# Nanobody substitutions against a Marinococcus YlxP-like protein

Target, the YlxP-like protein from Marinococcus: MIGVVHVECMLYEASHLKQKRAVLQSVKTKLKQRNLSVAETDYQELWQRAALSIVNVHNEKAGAEKELQRAIHMIESYTEWEITSVHYEWL

Starting nanobody, numbered sequentially along its chain: QVQLVESGGGLVRTGGSLRLSCAASGSSSGFLTMKWYRQAPGLQREWIATINSIGRVRYASSVEGRFTGSRENEETVYLYLNNLEPEDTAVYYCEVLDLYTGKTYWGQGTQVTVSS

Modelled complex:
């Protein structure tokens, strides 16, 4: 079972390109520690937006769901941004 | 299915205060981002505040310092309206993003009227 969540975020200060990069690196490091793959999939040239895709492989859908929800929870703990949309895919 | 109920609106004089509430009943996930909007007659809806699933709040510049948002629990948020002016007269709406499903929901709104 492959679970994917696509997340879009807004970062609400116009001068925060360094902040965006720092937040993304921190998120990628923490997700890697949980055996999740993550990529920035759009808005690389914009500092006020981010699009992330997070992938988990699990033998049960419920396990993959739980890991993806934990990933979203961790993203929300960063005060620099707001999640504006989520979309799940199951392969 | 999530049902949203806004409450707490009413008539107040300039300089008064109100507390609005938004309750998202029927949400099994409890994993919600909740937003406040307002719409004055003849105008477009205006975003006011966002309260994310862990209680962090972000405000529109037009209300920052006068309005305060908070999360009581997984399904209920408040918006405290202080130092109200006649220009704050509007219907106030709550929008919910369910972070588990990706679905959004709107309430019916609550009327706030500020007299001079």
């Amino acid at each position: 079972m492959i679970g994917v969540v696509h997340v879009e975020c807004m970062l609400y200060e116009a001068s925060h390109l360094k902040q965006k990069r720092a937040v993304l690196q921190s998120v990628k490091t923490k997700l890697k520690q949980r055996n999740l793959s993550v990529a920035e999939t759009d808005y690389q040239e914009l500092w006020q937006r981010a699009a992330l895709s997070i992938v988990n492989v699990h033998n049960e859908k419920a396990g993959a769901e739980k890991e993806l929800q934990r990933a979203i929870h961790m993203i929300e703990s960063y005060t620099e941004w707001e999640i504006t949309s989520v979309h799940y895919e199951w392969l | 299915q999530v049902q949203l109920v806004e409450s707490g609106g009413g008539l107040v004089r300039t300089g008064g205060s109100l507390r609005l509430s938004c309750a998202a009943s029927g949400s099994s996930s409890g994993f919600l981002t909740m937003k406040w909007y307002r719409q004055a007659p003849g105008l477009q809806r205006e975003w006011i505040a966002t309260i994310n699933s862990i209680g962090r709040v972000r405000y529109a510049s037009s209300v920052e310092g006068r309005f305060t948002g908070s999360r009581e629990n997984e399904e209920t948020v408040y918006l405290y309206l202080n130092n109200l002016e006649p220009e704050d007269t509007a219907v106030y709406y709550c929008e919910v993003l369910d972070l588990y499903t990706g679905k959004t929901y709107w309430g019916q709104g609550t009327q706030v009227t500020v007299s001079s």

All structures and effects described here come from computational prediction, and none has been confirmed by experiment.

## Leu99Ser and Tyr100Ile

This pair of CDR3 substitutions is computed to be unfavorable relative to the starting design, the first reference. In the reference, binder Leu99 rests against target Ile83 and forms a backbone hydrogen bond with Tyr88, while binder Tyr100 lies against target Gln69. The variant cannot be placed reliably. Serine may remove useful hydrophobic contact, but neither substitution is tested alone.

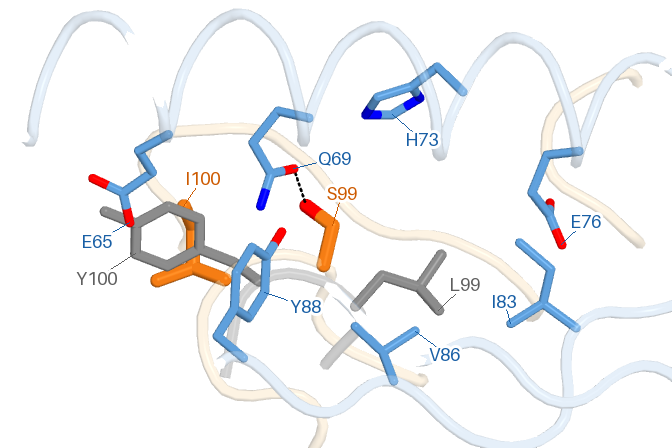
Leu99Ser and Tyr100Ile near target Gln69, Ile83 and Tyr88, with old side chains in gray, new ones in orange and target residues in blue. Throughout, dashed lines are the polar contacts of just the one model drawn; a bond that most other predictions lack is treated as absent in the text.

## Arg58Gln and Leu99Ile

Together, these substitutions are expected to reduce affinity sharply. Arg58, in CDR2, normally lies against target Tyr12 and forms a salt bridge with Glu82, which neutral glutamine cannot reproduce. Isoleucine at binder position 99 stays hydrophobic but branches closer to the backbone. Either could matter, as no dependable binding geometry emerges.

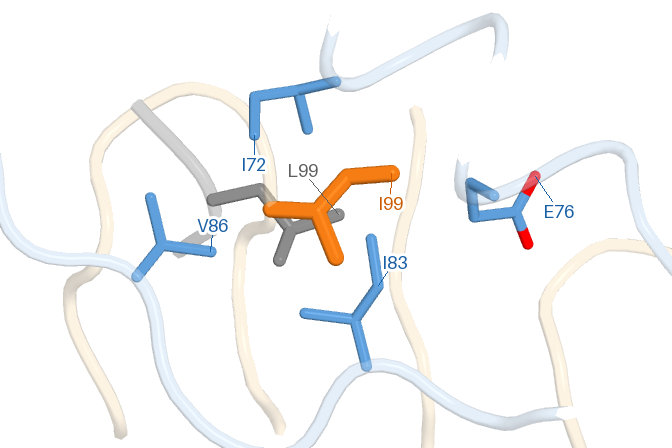
Leu99Ile with target Ile72, Glu76, Ile83 and Val86.

## Tyr100Phe and Gly102Thr

The computed effect of this CDR3 pair is strongly unfavorable. Binder position 100 loses its hydroxyl, and Gly102, which only grazes target Val86, gains a branched side chain. Threonine might constrain the loop, but the variant's placement is too uncertain to show this.

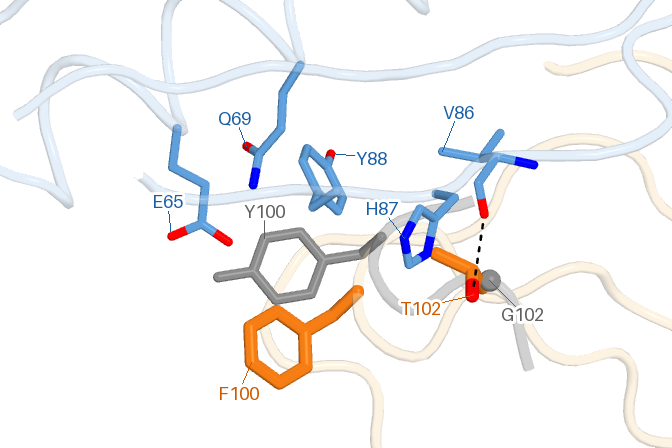
Tyr100Phe and Gly102Thr near target Gln69, Val86 and Tyr88.

## Asp98Ala

Asp98Ala is expected to reduce affinity. This CDR3 aspartate only brushes target Val86, and alanine makes no consistent contact, yet the whole binder shifts. Binder Phe31 leaves target Ile72 and His73, and binder Thr50 loses its hydrogen bond to Glu82. Instead, binder Leu32 meets Ile72 and Glu76, and Leu99 meets Gln69. The aspartate may therefore help by shaping its own loop.

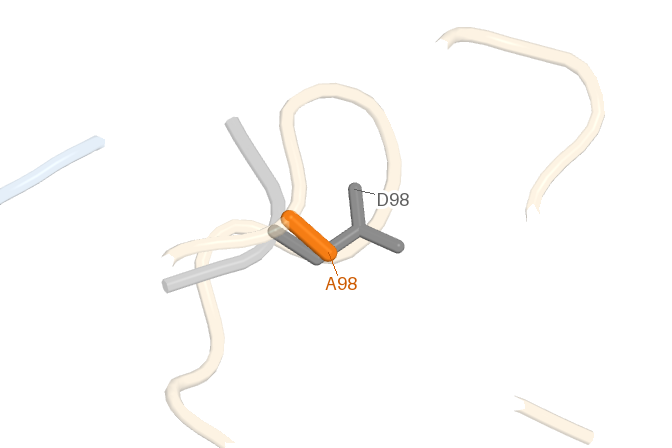
Asp98Ala, with no target residue close enough to be drawn.

## Arg56Asp

Reversing this CDR2 charge leaves predicted affinity essentially unchanged. Both side chains make only marginal contact with Thr79, in a target loop, so charge seems to matter little here. The reference keeps arginine.

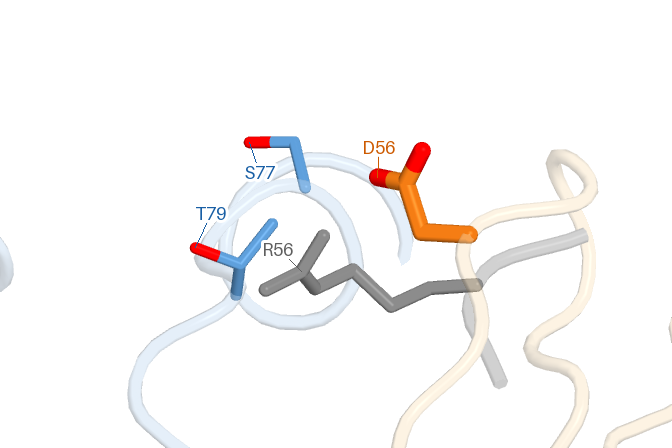
Arg56Asp beside target Ser77 and Thr79.

## Ile54Leu and Arg58Lys

These conservative CDR2 substitutions are computed to be highly unfavorable, and the complex is no longer modelled with confidence. Binder Ile54 originally covers His73, Glu76 and Ser77 on the target helix, and leucine alters that shape. Lysine keeps the charge of Arg58 but lacks its flat guanidinium group, which may suit target Tyr12 and Glu82. Their effects cannot be separated.

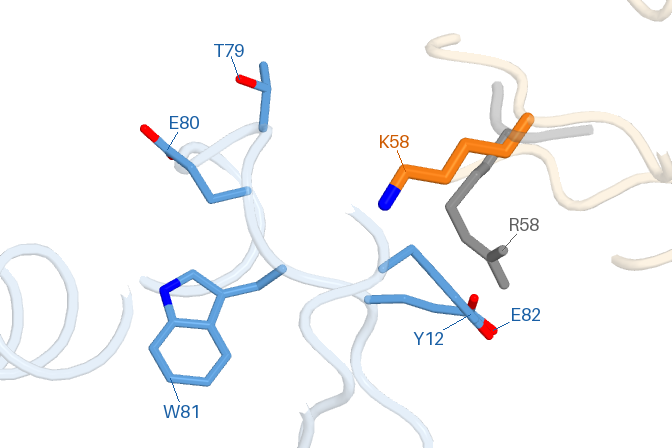
Arg58Lys near target Tyr12 and Glu82.

## Ser53Asp and Leu97Tyr

A large reduction in affinity is expected from this pair. Ser53, in CDR2, hydrogen bonds to target Glu76 through both side chain and backbone, so aspartate would bring like charges together. Tyrosine adds bulk where Leu97, in CDR3, meets target Thr84. Repulsion and crowding are both plausible, although the variant's position is unresolved.

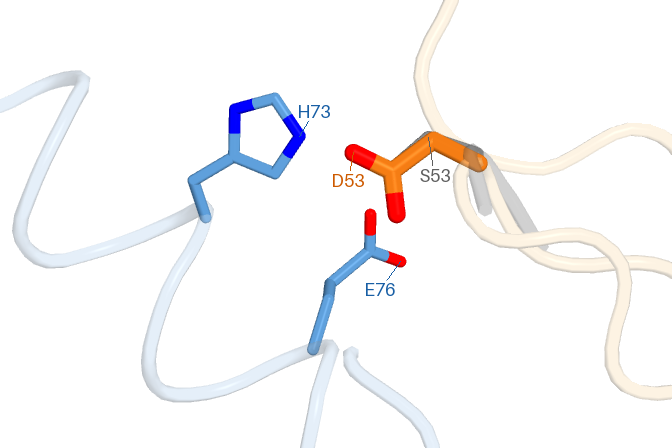
Ser53Asp beside target His73 and Glu76, with the variant laid onto the earlier design's pose.

## Ile54Val

Ile54Val is computed to be roughly neutral and is not retained. The shorter side chain still contacts target His73 and Glu76 but no longer reaches Ser77, while binder Leu99 picks up target Ile72. These small changes may offset each other.

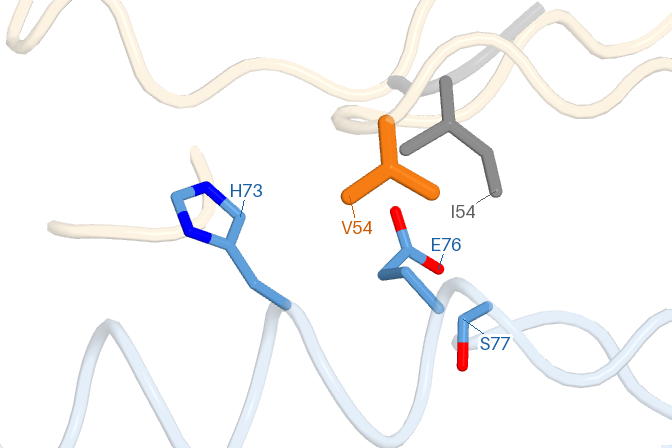
Ile54Val with target His73, Glu76 and Ser77.

## Ser53Val and Leu99Phe

This variant is expected to reduce affinity. Valine lacks the hydroxyl that binder Ser53 offers target Glu76, and phenylalanine puts a rigid ring where binder Leu99 meets target Ile83. With no trustworthy model of the complex, the cost cannot be assigned to either.

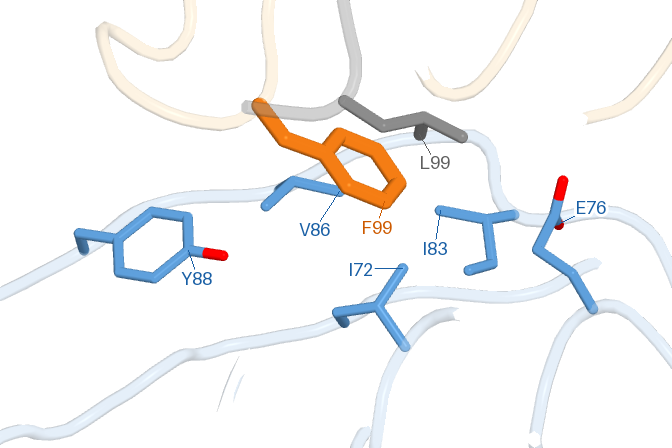
Leu99Phe among target Ile72, Glu76, Ile83 and Tyr88.

## Phe31Tyr and Thr33Ile

These CDR1 substitutions are computed to be favorable, and the variant becomes the reference. Tyr31 keeps the old phenylalanine's contact with target His73 but leaves Ile72, which binder Leu99 now touches. Ile33 trades threonine's hydrogen bond to target Glu76 for light contact with Glu76 and Ile83. Binder Ile54 loses target Ser77, and binder Leu97 loses Thr84. A better hydrophobic fit between the target's helix and strand may explain the gain, which belongs to the pair.

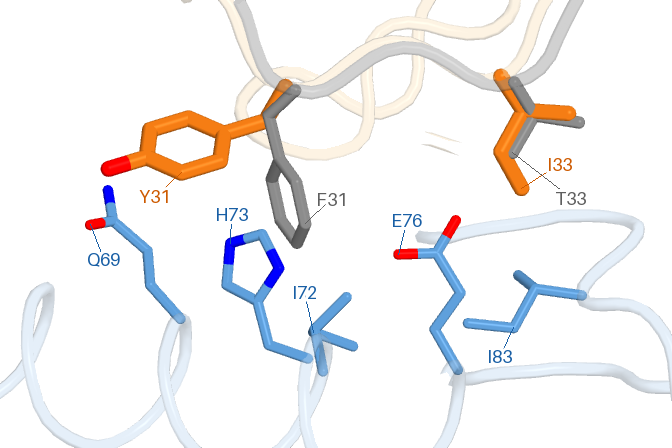
Phe31Tyr and Thr33Ile with target Ile72, His73, Glu76 and Ile83.

## Met34Phe and Tyr100Ser

Against the new reference, this combination is computed to be unfavorable. Binder position 34, in CDR1, has no consistent target contact with either side chain. Ser100 replaces tyrosine's packing against target Gln69 with a backbone hydrogen bond, but binder Leu99 loses target Ile83. That loss, or an internal disturbance from Phe34, could outweigh the new bond.

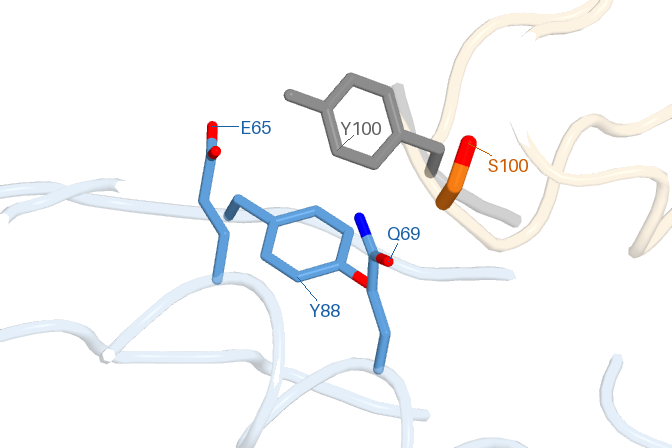
Tyr100Ser near target Glu65, Gln69 and Tyr88.

## Ser28Thr and Ile54Tyr

This pair is expected to enhance affinity, and both substitutions are carried forward. Binder position 28, in CDR1, makes no steady contact before or after. Ile54 has no persistent contact in the current reference, whereas Tyr54 lies against target Glu76 and Ser77 and hydrogen bonds to the His73 backbone. Binder Arg56 also gains a hydrogen bond to the target Thr79 backbone. Tyrosine's reach and hydroxyl offer the likelier explanation, though it is not tested alone.

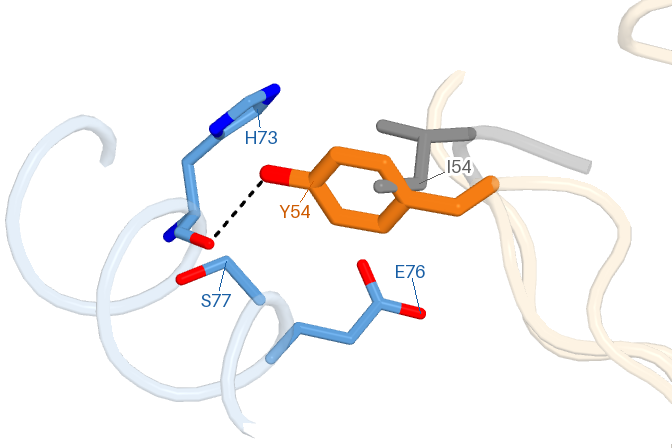
Ile54Tyr against target His73, Glu76 and Ser77.

## Asn52Lys and Tyr100Ile

The prediction for these substitutions is unfavorable. In CDR2, Asn52 simply rests against target Glu76. Lysine adds a salt bridge there and hydrogen bonds to the backbones of target Glu76, Tyr78 and Trp81. Binder Ile100 keeps contact with target Gln69 and binder Leu97 gains Ile83, but Tyr54 loses its bond to the His73 backbone. That loss or the cost of burying lysine may outweigh the additions, and Ile100 could also contribute.

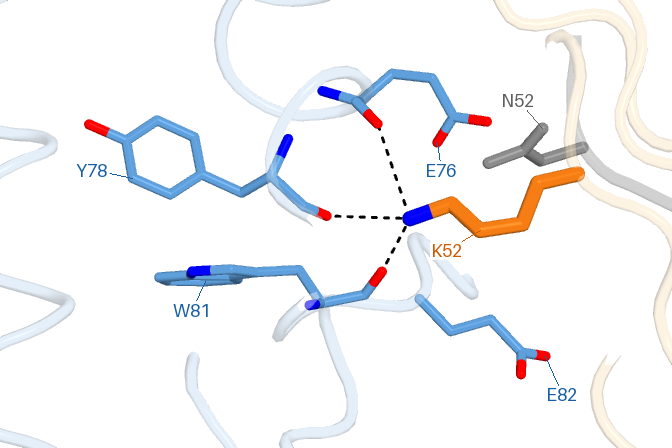
Asn52Lys among target Glu76, Tyr78, Trp81 and Glu82.

## Tyr100Val

Little change in affinity is expected from Tyr100Val, so the reference stands. Valine contacts target Gln69 as tyrosine does, suggesting that the aromatic ring is dispensable.

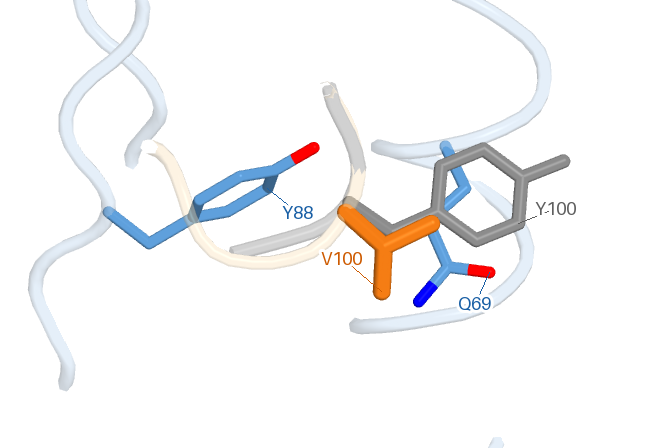
Tyr100Val near target Gln69 and Tyr88.

## Tyr100Gly

Tyr100Gly is computed to be favorable and gives a new reference. Side-chain packing against target Gln69 gives way to a backbone hydrogen bond, and binder Tyr31 now reaches Gln69 too, although binder Arg56 loses its bond to the Thr79 backbone. Because the Ser100 variant also bonds to Gln69, the benefit may lie in the room or flexibility that glycine provides.

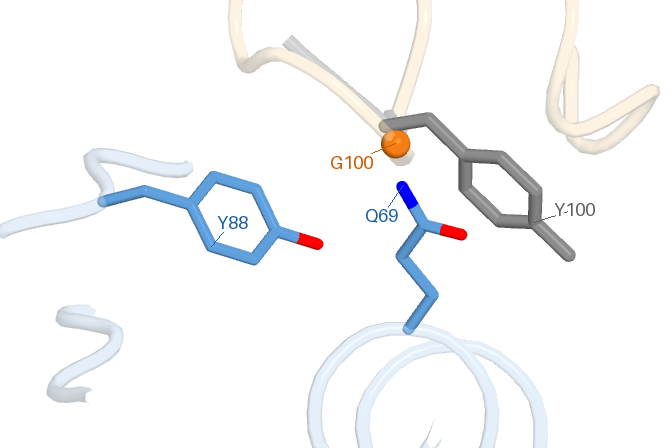
Tyr100Gly near target Gln69 and Tyr88.

## Leu99Phe

On its own, Leu99Phe is expected to reduce affinity substantially. Binder Leu99 now spans target Ile72, Glu76 and Ile83. Phenylalanine keeps Ile72 and the backbone bond to Tyr88, but exchanges Glu76 and Ile83 for His73. Binder Ile33 also loses target Glu76, and Gly100 loses its bond to Gln69. The ring apparently fits poorly between helix and strand and unsettles its neighbors.

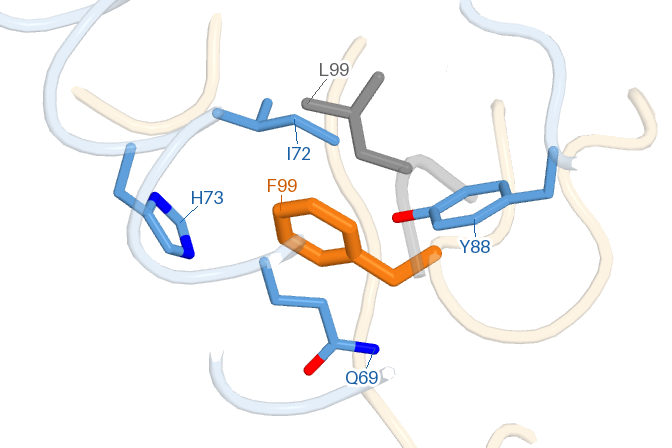
Leu99Phe with target Gln69, Ile72, His73 and Tyr88, with the old binder laid onto the new pose.

## Gly100Asp

This substitution is computed to be unfavorable. Aspartate keeps the backbone bond to target Gln69, presses against that residue and hydrogen bonds to His73, while binder Lys35 gains a salt bridge with target Glu82. However, binder Tyr31, Tyr54 and Arg58 lose their packing against Gln69, His73 and Glu82, respectively. The added polar contacts seem not to repay the disturbed fit.

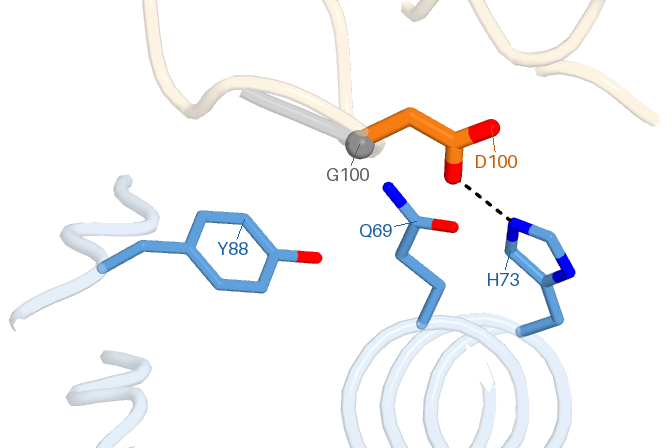
Gly100Asp with target Gln69, His73 and Tyr88.

## What the predictions favor

The best design is the Tyr100Gly variant, which also carries Ser28Thr, Phe31Tyr, Thr33Ile and Ile54Tyr. Its interface is modelled confidently, and it is computed to be far more favorable than the start.

Final sequence: QVQLVESGGGLVRTGGSLRLSCAASGSTSGYLIMKWYRQAPGLQREWIATINSYGRVRYASSVEGRFTGSRENEETVYLYLNNLEPEDTAVYYCEVLDLGTGKTYWGQGTQVTVSS

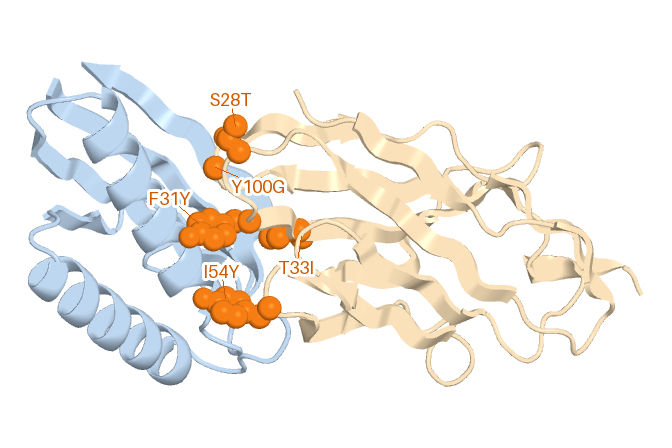
The final complex, with the target in pale blue, the binder in pale orange and side chains that differ from the start as orange spheres.

The predictions favor a binder that covers the target helix from Gln69 to Ser77 and reaches the neighboring strands. Leucine at binder position 99 links them, contacting Ile72, Glu76 and Ile83 while its backbone bonds to Tyr88. Every variant replacing it fares worse, though only phenylalanine is tested alone. Hydrophobic Ile33 meets Glu76 and Ile83 as well.

Along the helix, the favored binder offers tyrosines at 31 and 54, both against target His73, and small, neutral polar residues at 52 and 53, where Asn52 contacts Glu76 and Ser53 hydrogen bonds to His73 and Glu76. Glycine is preferred at 100, with its backbone bonded to target Gln69. Arginine at 58 engages target Tyr12 and Glu82, while position 56 appears tolerant of charge.

The predictions argue against phenylalanine at binder position 99, aspartate in place of Gly100 and alanine in place of Asp98. Paired substitutions also suggest caution with lysine at 52 and with replacing Ser53 or Arg58. Extra hydrogen bonds and salt bridges are not expected to enhance affinity when they disturb the existing fit.